The target is a HIT domain-containing protein from Planctomycetota.

Target sequence: MAEADCPLCQAIAAGYAADTLVWEFPHSLAILGPWQYYHGYCVLISKTHARELNRLPAKVRRDYLEEMSVLADAVESAFAPRKLNIESLGNVVPHLHWHLFPRYETDADHLKAVWLALDAAERDPARKTALQTGLTPREVTIARLQAALRERIGS

Starting minibinder sequence: NKIEELKKIIKFLKKIIKILTGVVRKLRREAAKIIKEAKKSDDGEKKEEMKEEVKEIKMQIAVTYIIMSILDKALVKVQIELEEEEKKEQ

All structures and outcomes here are computed, so each verdict reflects a predicted interface rather than a measurement.

## Trial 1: positions 13 and 66

Mutating the binder's leucine 13 to methionine and isoleucine 66 to leucine leaves the modelled interface about level. Leu13, in the first helix, only grazes the target's Pro7 and Gln10, and methionine finds no lasting partner. In the second helix, Leu66 keeps Ile66's contacts with target Trp35 and Trp115 but trades Pro34 for Tyr41 and His99. The starting sequence remains the working design.

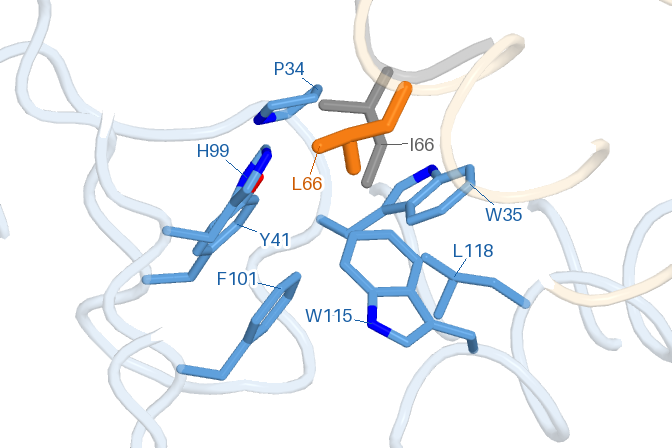
Isoleucine 66 to leucine near Pro34, Trp35, Tyr41, His99 and Trp115, with the old side chain gray, the new one orange and target residues blue. In every panel, a dashed line is a polar contact in that particular model; the text follows the consensus of the predictions, so the two can differ.

## Trial 2: position 20

Changing leucine 20 to valine makes predicted binding much weaker, and the mutation is dropped. Leu20 only brushes the target's Val92, yet the variant cannot be placed reliably on the target. So small a contact does not explain the loss. Valine favors helices less than leucine does and may disturb the binder's own structure.

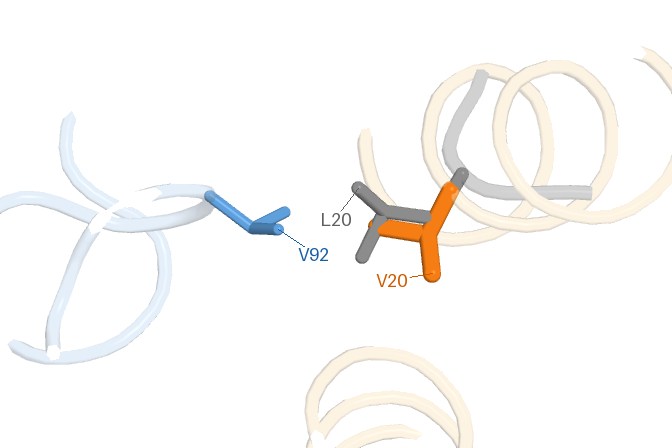
Leucine 20 to valine near target Val92, overlaid on the earlier pose.

## Trial 3: position 74

With alanine 74 to serine, predicted binding is essentially unchanged. Serine preserves alanine's contacts with the target's Ala11 and Tyr16 and adds hydrogen bonds to the backbone of Ala11 and Gly15. These may only repay the cost of taking a hydroxyl out of water, and the binder's Lys58 and Lys73 also lose their salt bridges. Ala74 stays.

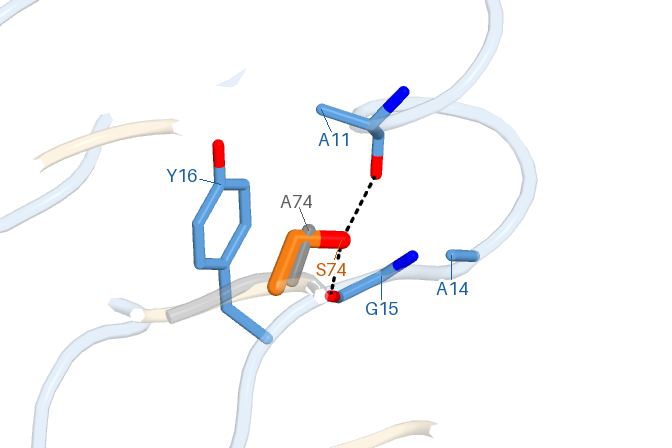
Alanine 74 to serine beside target Ala11, Ala14, Gly15 and Tyr16.

## Trial 4: position 62

The modelled interface deteriorates sharply on mutating alanine 62 to tryptophan. Ala62, in the second helix, rests against the target's Leu118, whereas the variant has no dependable docked arrangement. The large indole may fit poorly in these surroundings, though that is only an inference. The working design keeps alanine.

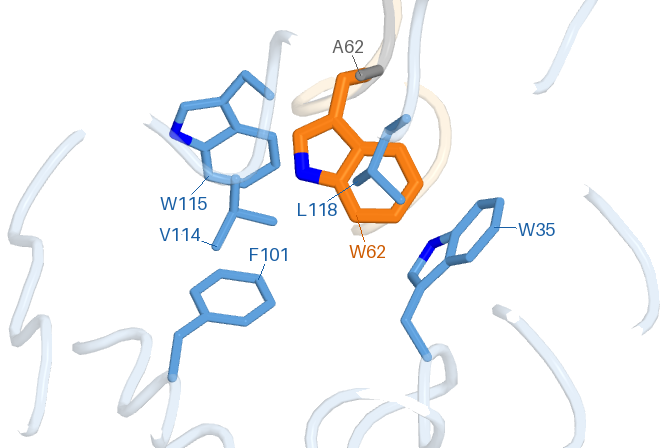
Alanine 62 to tryptophan, overlaid on the earlier pose near target Trp35, Trp115 and Leu118.

## Trial 5: position 62 again

Alanine 62 to valine gives far weaker predicted binding and is discarded. Again, the small methyl group against target Leu118 is replaced and the binder's placement becomes uncertain. Valine is much smaller than tryptophan, so bulk alone is a doubtful explanation. Its branching next to the helical backbone could matter.

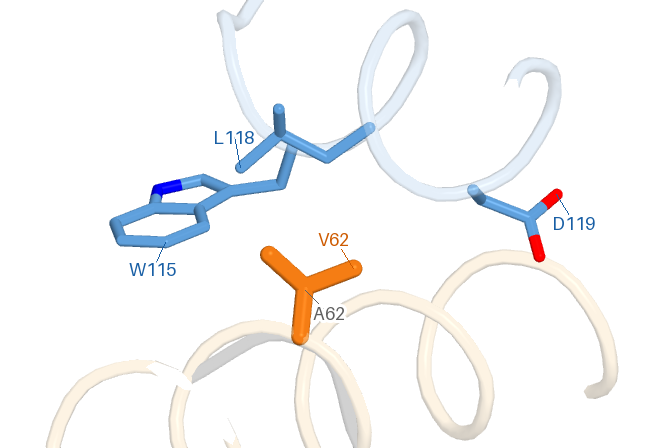
Alanine 62 to valine, overlaid on the earlier pose near target Trp115, Leu118 and Asp119.

## Trial 6: position 70

Predicted binding is weaker after isoleucine 70 to leucine. Ile70 reaches Ile31 and Val43 on the target's strands and makes a backbone hydrogen bond with its Tyr16. The leucine variant yields no trustworthy pose. Since these side chains are equal in size and similarly hydrophobic, shape is the likely difference. Ile70 is retained.

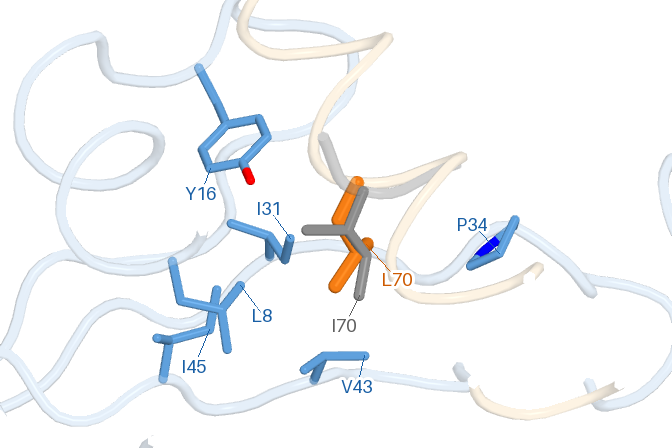
Isoleucine 70 to leucine among target Tyr16, Ile31, Val43 and Ile45.

## Trial 7: position 66

Mutating isoleucine 66 to alanine improves the modelled interface greatly. Alanine still touches the target's Trp35 and Trp115, although the Pro34 contact goes. Elsewhere, the binder's Lys77 picks up target Gly15, while its Lys58 and Lys73 lose salt bridges to Asp119 and Asp19.

These contacts do not account for the gain. A smaller residue with a strong helical preference may let the helix settle more easily against the tryptophans, which would fit the lack of benefit from leucine. Ala66 enters the working design.

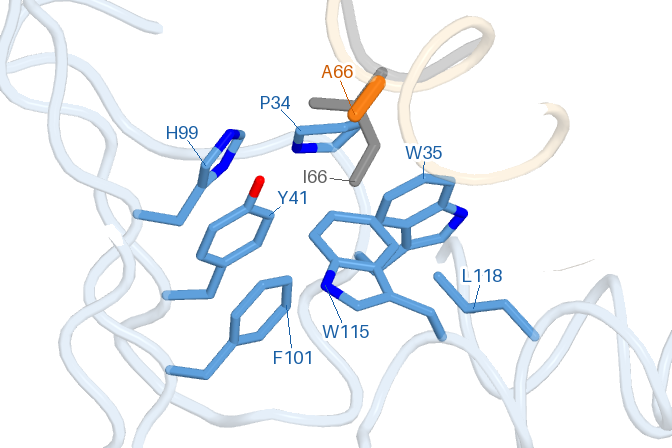
Isoleucine 66 to alanine near target Pro34, Trp35 and Trp115.

## Trial 8: positions 62 and 63

Combining alanine 62 to tyrosine with valine 63 to aspartate makes predicted binding stronger. In the working design, Ala62 touches only the target's Trp115. Tyrosine spreads across Trp35, Trp115, Leu118, Asp119 and Glu122, hydrogen bonding to Glu122 and the Leu118 backbone. Its ring suits the hydrophobic surface, and its hydroxyl suits the polar edge.

Val63 lies against target Leu89 and Trp115. Aspartate keeps the Leu89 contact and forms hydrogen bonds with His97, His99 and the Gly90 backbone, giving its carboxylate partners in place of water. The binder's Gln60 also gains a hydrogen bond to the target's Asn91 backbone, and Lys58 recovers its salt bridge.

Both mutations are carried forward, and neither can be credited alone. Position 62 evidently can hold a large ring here, but tryptophan and valine were tried with Val63 and Ile66 present, so the comparison is indirect.

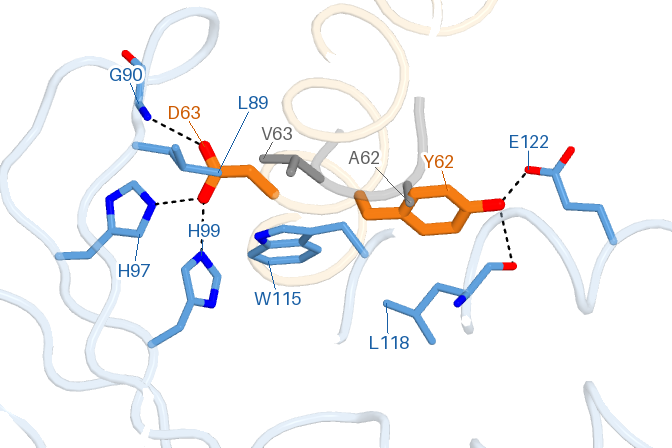
Alanine 62 to tyrosine and valine 63 to aspartate with target Leu89, Gly90, His97, His99, Trp115, Leu118 and Glu122.

## Trial 9: positions 51 and 58

Lysine 51 to glutamate, together with lysine 58 to isoleucine, makes no appreciable difference to predicted binding. Neither residue at 51 engages the target consistently. Ile58 gives up lysine's salt bridge to target Asp119 but still touches that residue and adds Trp115. The binder's Arg28 now pairs with Asp119, possibly compensating. Both lysines stay.

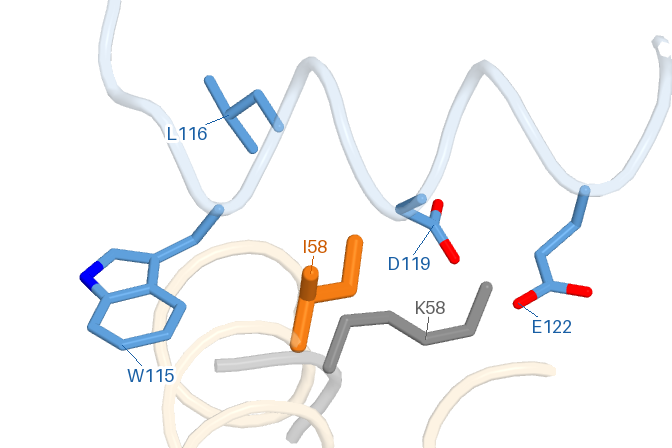
Lysine 58 to isoleucine near target Trp115, Leu116, Asp119 and Glu122.

## Trial 10: position 5

The modelled interface holds steady with glutamate 5 to arginine. This site near the start of the first helix has no persistent target contact before or after, which probably explains why reversing its charge matters so little. The mutation is not kept.

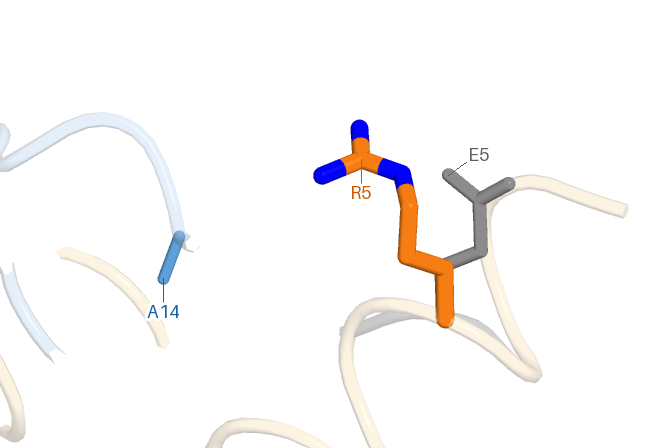
Glutamate 5 to arginine, shown with target Ala14.

## Trial 11: position 55

Lysine 55 to tryptophan leaves predicted binding much as it was. Lysine touches the target's Leu116, and tryptophan extends that to Ala113 and Trp115. Covering more surface at this end of the second helix brings no evident benefit, so Lys55 remains.

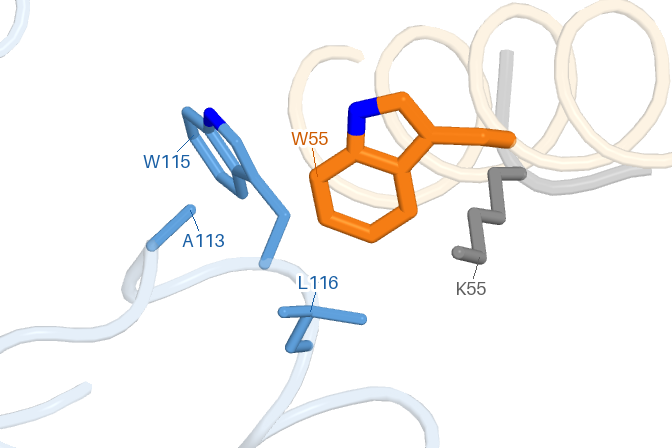
Lysine 55 to tryptophan beside target Ala113, Trp115 and Leu116.

## Trial 12: positions 16 and 66

Pairing isoleucine 16 to leucine with alanine 66 to isoleucine produces a comparable modelled interface. Residue 16 shifts from target Pro7 to Gln10. Ala66 now sits against target Pro34 and Trp35, and isoleucine adds His99 and Trp115, while the binder's Ile67 loses His97.

Restoring Ile66 might have been expected to undo the earlier gain. Alanine's advantage apparently depends on context, which now includes Tyr62, Asp63 and Leu16. The working design is unchanged.

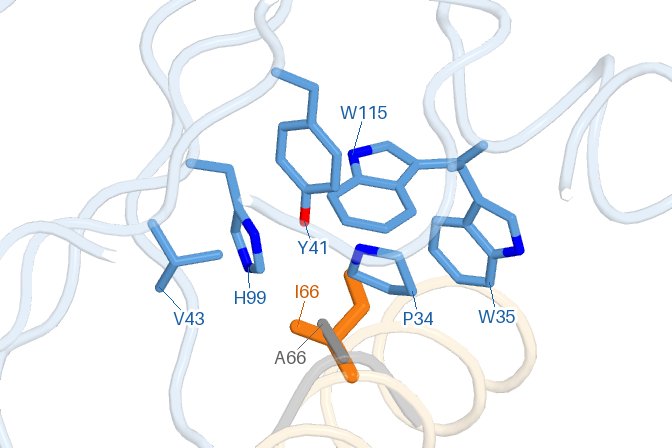
Alanine 66 to isoleucine near target Pro34, Trp35, His99 and Trp115.

## Trial 13: position 65

Predicted binding scarcely moves with tyrosine 65 to arginine. Both side chains lie against the target's Trp35. Arginine adds a salt bridge to Glu122, but it also approaches the target's positive Lys128, and the binder's Arg28 loses its own bridge to Glu122. These effects may cancel. Tyr65 stays.

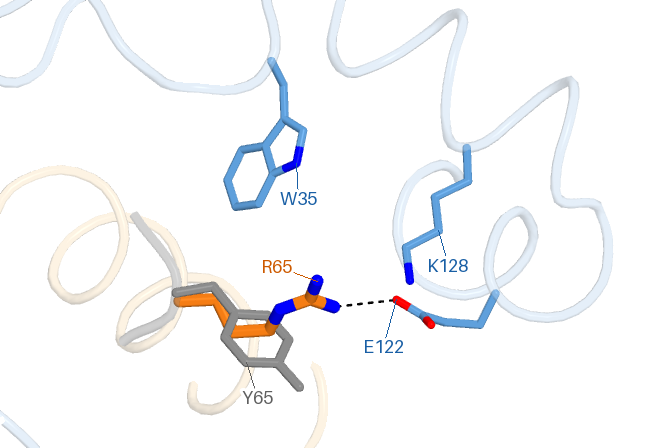
Tyrosine 65 to arginine with target Trp35, Glu122 and Lys128.

## Trial 14: position 12

Changing phenylalanine 12 to tyrosine has a neutral effect on the modelled interface. Either ring rests on the target's Gln10, and the added hydroxyl finds no hydrogen-bond partner on the target. Phe12 is kept.

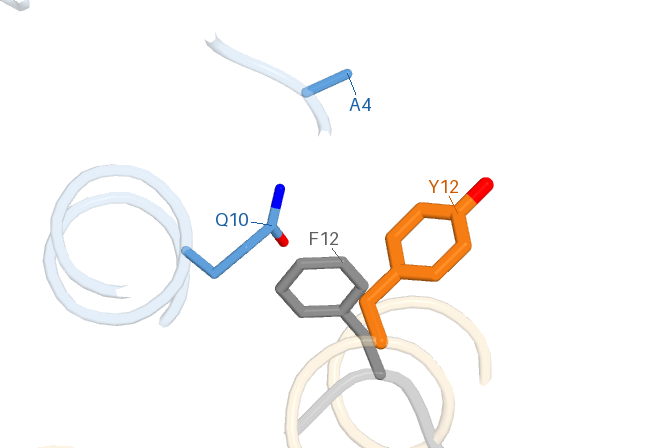
Phenylalanine 12 to tyrosine near target Ala4 and Gln10.

## Trial 15: position 70

Isoleucine 70 to threonine leaves predicted binding about the same and is not adopted. Ile70 touches the target's Tyr16, Ile31, Val43 and Ile45. The shorter threonine loses the last two but gains a backbone hydrogen bond with Tyr16. Unlike leucine, it shares isoleucine's branching at the beta carbon, which may suit this site, although leucine was tested in an earlier design.

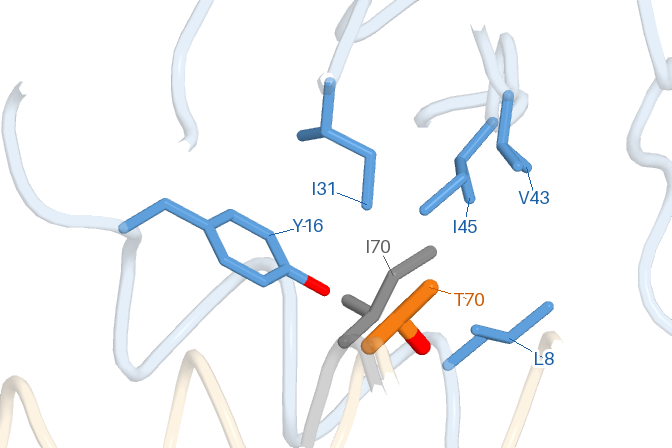
Isoleucine 70 to threonine among target Tyr16, Ile31, Val43 and Ile45.

## The final design

The best design comes from trial 8 and carries alanine 62 to tyrosine, valine 63 to aspartate and isoleucine 66 to alanine. Its complex is confidently modelled, with predicted binding far stronger than at the start.

Final sequence: NKIEELKKIIKFLKKIIKILTGVVRKLRREAAKIIKEAKKSDDGEKKEEMKEEVKEIKMQIYDTYAIMSILDKALVKVQIELEEEEKKEQ

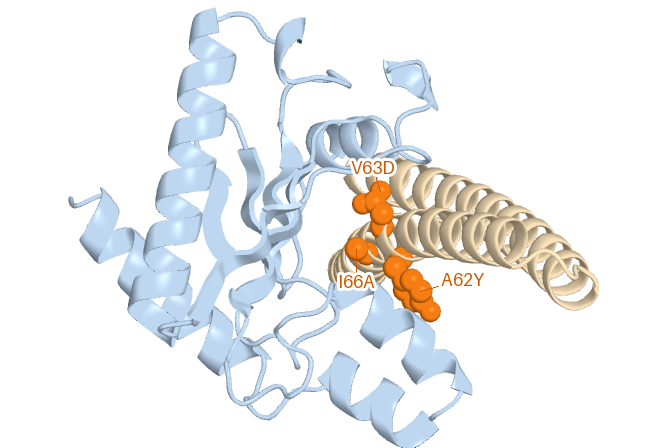
The final complex, with the target pale blue, the binder pale orange and side chains that differ from the start as orange spheres.

## What this target wants

The predictions favor an interface centered on the binder's second helix. They support Tyr62 and Asp63 as a pair: a ring with a polar tip between the target's Trp35, Trp115 and Glu122, and a carboxylate facing His97, His99 and the Gly90 backbone. Alanine is favored at 66, though isoleucine is tolerated in a later combination. Position 70 appears to prefer a beta-branched residue toward target Tyr16 and Ile31. The binder's Met59, Ile67 and Leu71 supply further hydrophobic contacts, but are untested.

Extra contacts at 55, 65 and 74 bring no predicted gain, nor does reversing the charge at 5. Judging from the starting design, the models argue against valine at 20, leucine at 70, and valine or tryptophan at 62.